User: What chemical problem does this site on an actinomycete TfoX domain-containing protein pose?

Model: Its strands and loops present methionines and aromatic rings among arginines and lysine. A binder has to cover greasy surface while accommodating the positive charges around it.

User: Here is the target: MAFDAELAERVRDVLGPRAGLAEKRMFSGLAFLLDGNMVCAVMSRGLMLRVGPDAYPTAIIQDGVSPFEMRGRAMNGWVLVDPAAVAGTDALIDWLDQGVRFAGGLPPGGTAKKKASRRTARGAAS

And the starting minibinder: HVNYSIDEVVEFGTNFAASNFERTRAKLGIEDKDEVIEVVIKKAYHAIGDTLEEDGAPPLDMDQLIEVFSRIQDRLRAKYGLN

Folding the sequences together gives this model.
Amino acid sequence: MAFDAELAERVRDVLGPRAGLAEKRMFSGLAFLLDGNMVCAVMSRGLMLRVGPDAYPTAIIQDGVSPFEMRGRAMNGWVLVDPAAVAGTDALIDWLDQGVRFAGGLPPGGTAKKKASRRTARGAAS
Amino acid sequence: HVNYSIDEVVEFGTNFAASNFERTRAKLGIEDKDEVIEVVIKKAYHAIGDTLEEDGAPPLDMDQLIEVFSRIQDRLRAKYGLN
């Protein structure tokens, strides 16, 4: 299994249904986006979560939370939350709420914003 | 230093993944083309990362990665007749 399907179901239950919520596969994980801005992703290692640069210092000192790294580089404002740290429903809700608050404060996401004609025009050709 | 546009990264990743498609399909015995695409996109992710590091280009942030790999997936699905 490329990602934790049980955790993905729990995340889906907490976040949805919600206007603007979408799911997208990426890097063997399942990302959840709000109005085109990623809130979190469920991966095999746990819950990747966007808390943003302001909340990041407080988040990474919590038990079971570490900087999210890709190819050895920490992704600024992103944390990895261990499965044990979100095993309880209340803990999962609290962490996801942080991600929703951050993403909800952003303008519509890059993919939605970049709705440029490229994909639609190319796909409509025939 | 080298600076890649998102379009260039998408093109590189798509070509890399496509060049690996049939070998991956045959080697793993996977009949579902979407499953093959998922595997070759992972290979492309690593190739993109290696190329950016080797050339001293800035790494992609998560929003850029999401855009890049969504677009690569769309192109591969179109190439292999899935949409």

How do they meet?

Model: Structures and binding outcomes alike are computed here, with nothing measured. The binder uses its second and third helices and the loop between them. Each design is compared with the parent, the best sequence up to that point.

User: Binder D63, in helix 3, forms a salt bridge with target R50. What does D63E do?

Model: It is predicted to bind much worse, and the model cannot place it reliably. The charge is unchanged, so the extra methylene may put the carboxylate in the wrong spot.

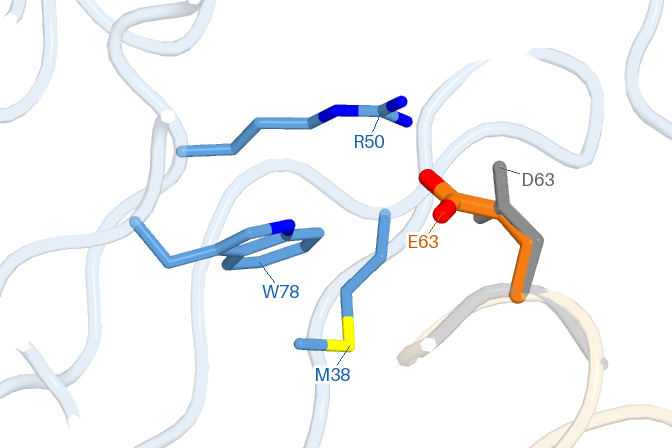
D63E laid onto the parent's pose near target M38, R50 and W78, with the old side chain gray, the new one orange and target residues blue. Only one of the repeated predictions is pictured each time, with dashes for its possible hydrogen bonds; a bond that most other predictions lack is treated as absent in the text.

User: Binder F69, also in helix 3, only grazes target F27. What about F69P?

Model: This falls far behind in the prediction, with no dependable pose. Proline lacks the backbone NH that a helix needs and probably distorts this one.

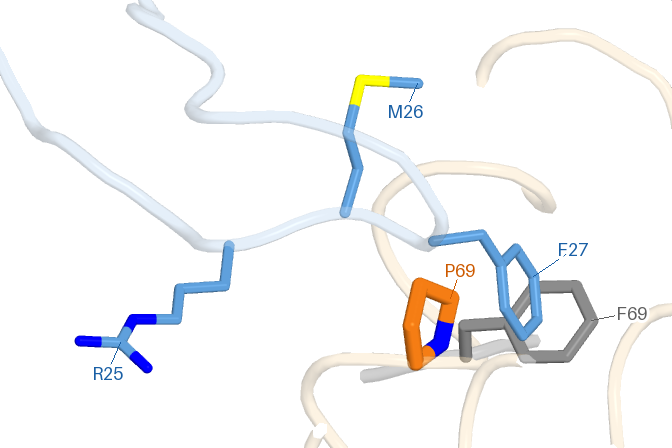
F69P beside target R25, M26 and F27.

User: And F69R, at that same light contact?

Model: Predicted binding is much worse, and the placement is uncertain. Arginine suits a helix, but it likely brings unwelcome charge near target R25 while giving up an aromatic ring.

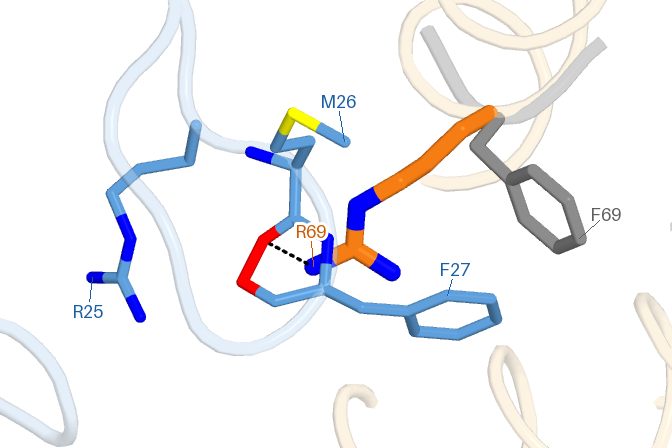
F69R with target R25, M26 and F27.

User: Binder S70, in helix 3, hydrogen-bonds to target K24 and rests against it. How does S70A fare?

Model: It comes out behind in the prediction and has no trustworthy pose. Alanine loses the hydroxyl and may be too small to offer the lysine anything in its place.

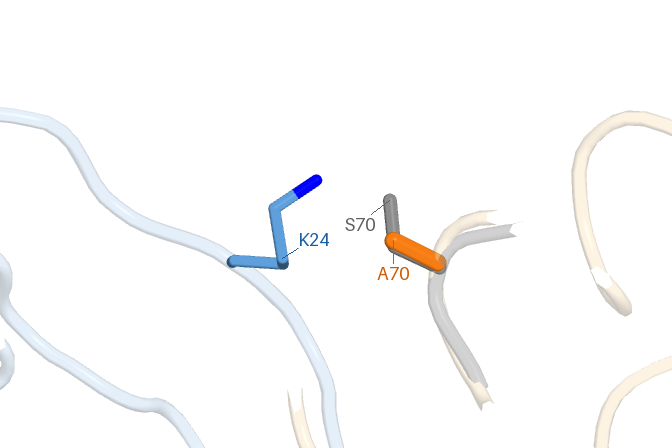
S70A laid onto the parent's pose near target K24.

User: Binder P59, in the loop, lies against target R73. What happens with P59H?

Model: The design is predicted to bind better and becomes the parent. Histidine keeps the R73 contact, while the pose shifts and binder M62 leaves target M70. A flat imidazole may suit arginine's flat guanidinium, though freeing the loop from proline could also matter.

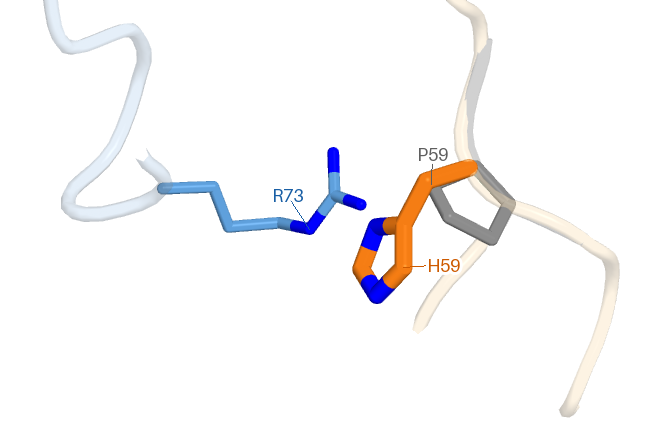
P59H near target R73, with the old binder laid onto the new pose.

User: Binder M62, in helix 3, nestles among target F27, M48, F68, M75 and W78. What of M62L?

Model: The prediction puts it far behind, without a settled pose. Leucine is also hydrophobic, so shape is the likely problem: this pocket seems to need a slender, flexible chain.

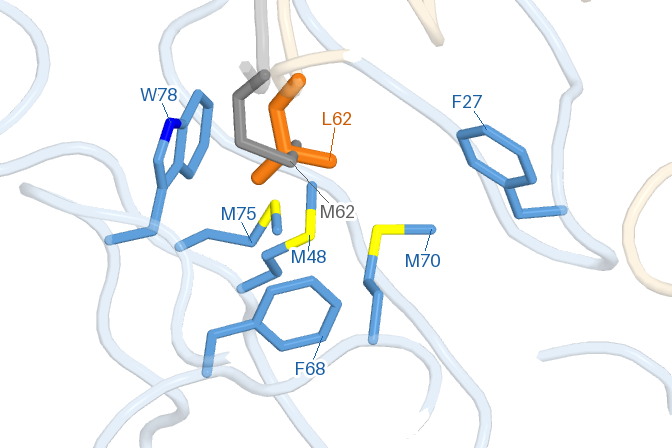
M62L among target F27, M48, F68, M70, M75 and W78.

User: In this parent, binder F69 touches target M26 and F27. What does F69Y give?

Model: It comes out ahead in the prediction and is carried forward with P59H. Tyrosine keeps both contacts and hydrogen-bonds to the backbone of F27, plausibly the source of the gain. Elsewhere, binder E35 takes over the salt bridge to target R25 from binder E38, and binder M62 loses target F68.

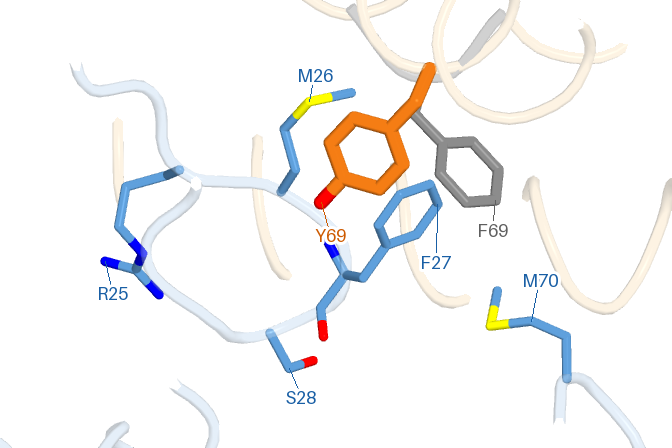
F69Y beside target R25, M26, F27, S28 and M70.

User: Binder S70 still hydrogen-bonds to target K24. What about S70V?

Model: Predicted binding is about the same, so serine stays. Valine leans on target K24 and T111, while binder H46 loses a hydrogen bond to target R71. Nonpolar contact may replace the hydroxyl's contribution in a way that the smaller alanine cannot.

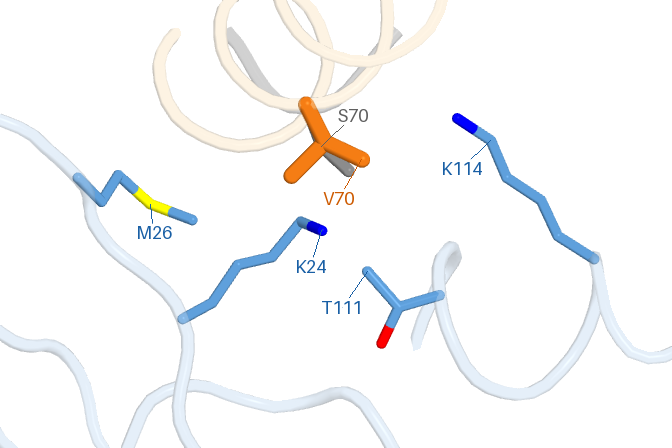
S70V with target K24, M26, T111 and K114.

User: Binder I66, in helix 3, sits against target M26, F27, M38 and W78. How does I66R do?

Model: It is predicted to bind far worse, and no reliable pose emerges. Burying a positive charge among greasy side chains, close to target R50, is probably costly.

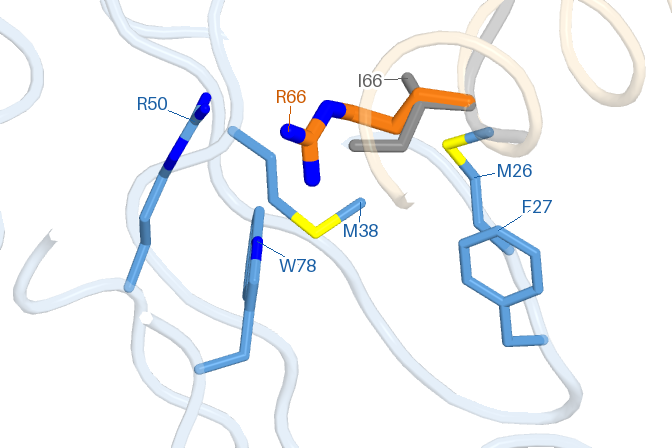
I66R laid onto the parent's pose near target M26, F27, M38, R50 and W78.

User: Binder E35, in helix 2, pairs with target R25. What follows from E35L?

Model: The prediction shows little change, and the parent is kept. Leucine finds no lasting contact, but binder E38 resumes its salt bridge with R25, and binder M62 regains target F68. The two glutamates appear able to cover for each other.

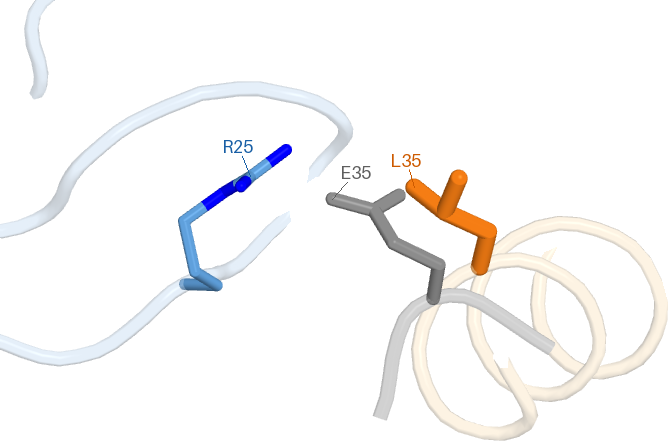
E35L near target R25.

User: Binder M62 now contacts target F27, M48, M75 and W78. And M62F?

Model: This design lands far behind in the prediction. The ring keeps those neighbors and adds target F68 and M70, yet the binder loses E35's salt bridge to target R25 and H46's hydrogen bonds to target R71. A rigid ring may fit the pocket only by pulling the rest of the interface out of line.

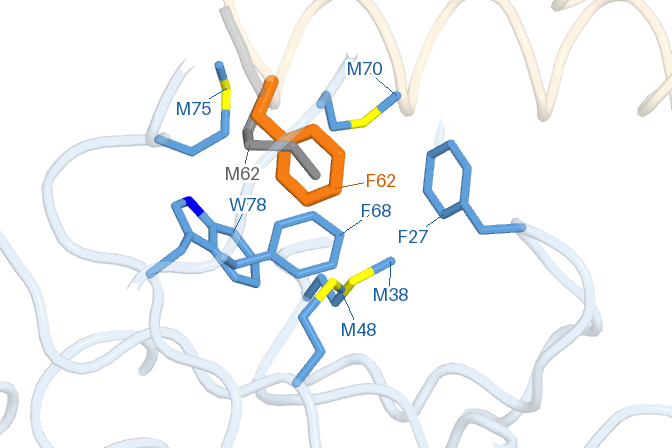
M62F among target F27, M38, M48, F68, M70, M75 and W78.

User: Binder L65, in helix 3, touches target M70. What does L65N do?

Model: It is level with the parent in the prediction and is not adopted. Asparagine touches target F27 and M70, and binder M62 picks up target F68 and M70, while binder H46 loses its hydrogen bonds to target R71. The position seems to tolerate polarity in a side chain shaped like leucine.

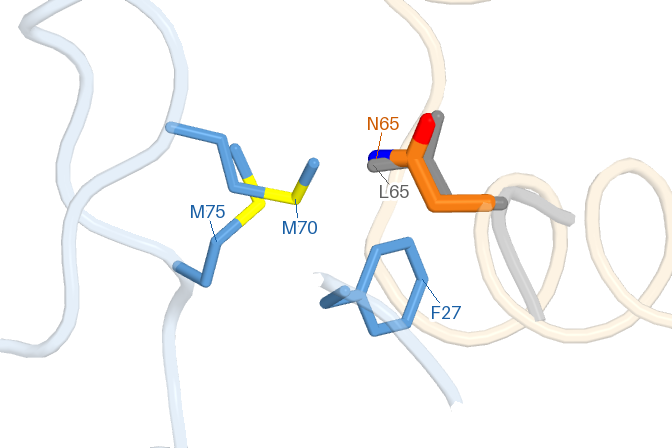
L65N beside target F27, M70 and M75.

User: Back at binder I66, against target M26, F27, M38 and W78, what about I66S?

Model: Much worse binding is predicted. Serine reaches only M26, probably leaving a hollow in the hydrophobic patch. Binder E35 also loses target R25, and binder L65 loses target M70.

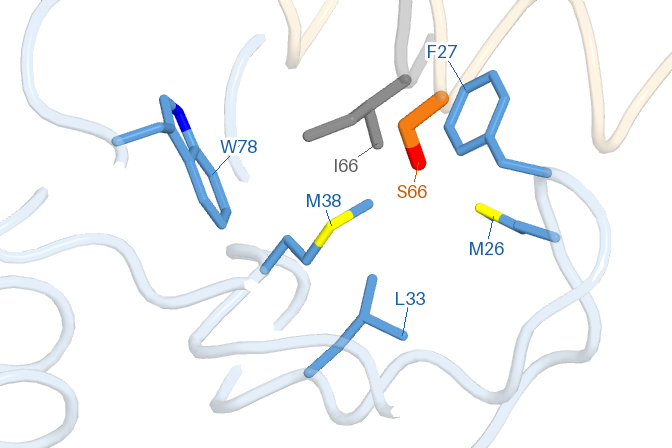
I66S with target M26, F27, L33, M38 and W78.

User: And I66M, among the same four neighbors?

Model: It trails far behind in the prediction. Methionine touches all four, so the contacts do not explain the drop. Isoleucine's compact, branched shape may simply fit more snugly.

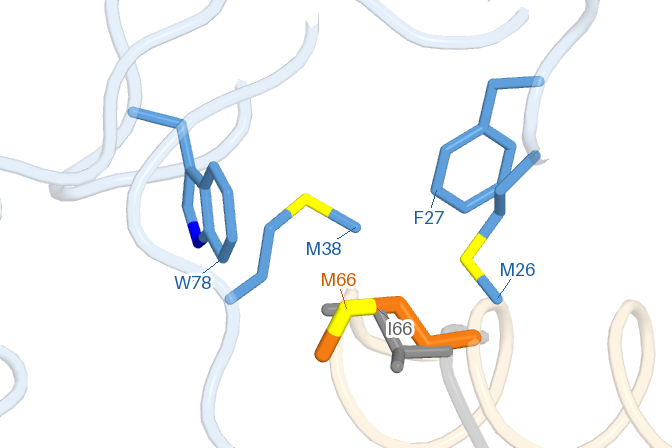
I66M among target M26, F27, M38 and W78.

User: Binder D74, in helix 3, makes a salt bridge with target K24. How does D74W fare?

Model: It is predicted to bind worse. Tryptophan makes no persistent contact, and the bridge from binder E35 to target R25 goes too. The ring apparently offers nothing to replace the charge pairing.

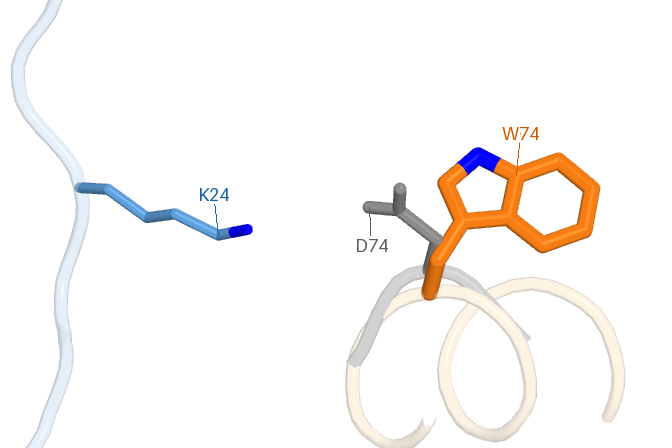
D74W near target K24.

User: What about D63T, at the binder's salt bridge to target R50?

Model: The prediction is much worse, and the pose is unresolved. Threonine is short but neutral, whereas glutamate is charged but longer. Together they suggest that R50 needs both the charge and the reach of aspartate.

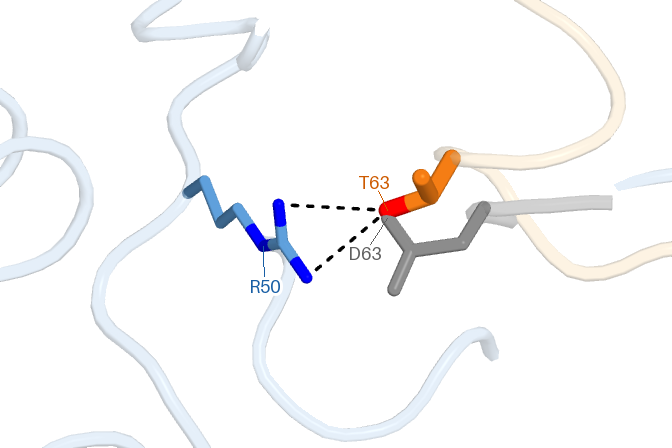
D63T near target R50.

User: Binder Y45, in helix 2, lies against target M70 and R71. What does Y45M do?

Model: It comes out ahead in the prediction and joins P59H and F69Y in the parent. Methionine has no consistent target contact, so the gain is not explained by anything it touches. Removing a bulky ring might let the surrounding interface settle.

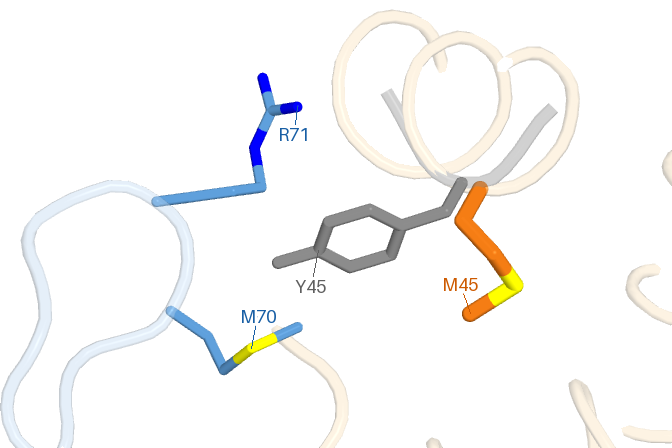
Y45M beside target M70 and R71.

User: Binder I66 still touches target M26, F27, M38 and W78. What happens with I66W?

Model: It is predicted to bind much worse. Tryptophan keeps only M26 and M38, and binder M62 loses target F27. Binder E38 swaps its contact with target R25 for a hydrogen bond to F27's backbone. The indole is probably too large to seat properly.

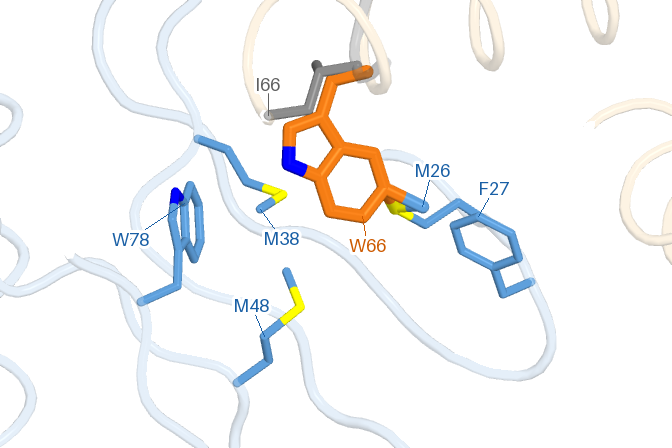
I66W with target M26, F27, M38, M48 and W78.

User: Binder L65 now rests on target F27 and M70. And L65V?

Model: This one falls behind in the prediction. Valine retains both contacts and binder M62 gains target M70, so contacts leave the result unexplained. Unlike leucine and asparagine, valine branches right beside the backbone, which may fit this helical position less well.

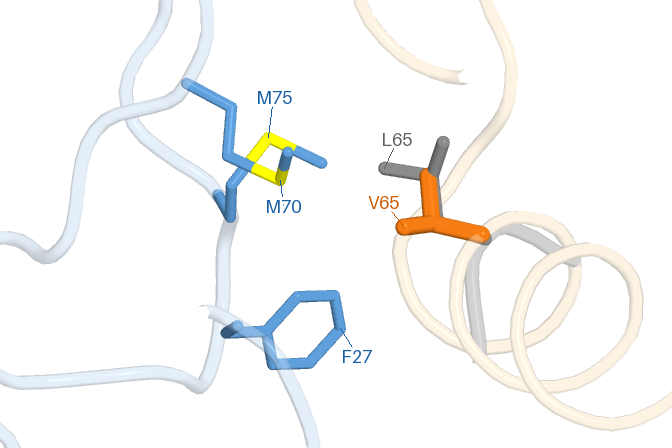
L65V beside target F27, M70 and M75.

User: Which design is best overall?

Model: Y45M/P59H/F69Y, which has a confidently modelled interface and is predicted to bind far better than the start: HVNYSIDEVVEFGTNFAASNFERTRAKLGIEDKDEVIEVVIKKAMHAIGDTLEEDGAPHLDMDQLIEVYSRIQDRLRAKYGLN

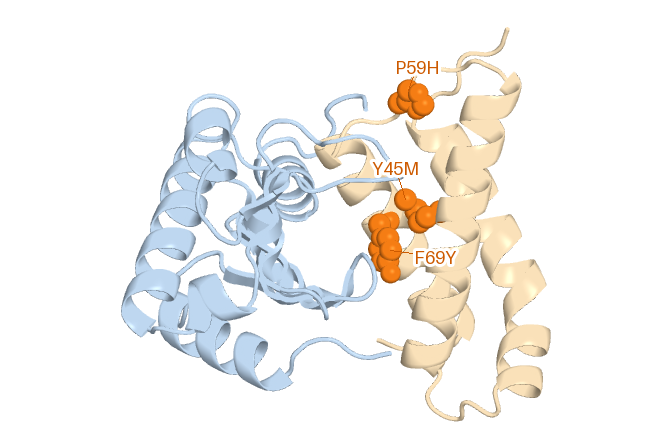
The final complex, with the target pale blue, the binder pale orange and side chains that differ from the start as orange spheres.

User: What does this target want from a binder?

Model: The predictions favor a precisely shaped hydrophobic center on helix 3: binder M62 against target F27, M48, M75 and W78, and binder I66 against target M26, F27, M38 and W78. Even greasy replacements do poorly there. Alongside, they favor binder Y69 over target M26 and F27, although its hydrogen bond to F27's backbone does not persist in the final model. Binder position 65 accepts leucine or asparagine, and 70 serine or valine.

Around that center, the predictions favor acids facing the target's positive charges, especially binder D63 at target R50, and also binder D74 at target K24. Binder E35 pairs with target R25 but appears replaceable with E38 nearby. Binder D50 and E53 pair with target R71, though neither is varied here. Histidine is preferred to proline at binder 59, facing target R73, and methionine to tyrosine at binder 45.

On the binder, the predictions argue against resizing or reshaping 62 and 66, arginine at 66 or 69, proline within helix 3, valine at 65, alanine at 70, tryptophan at 74, and lengthening or neutralizing D63.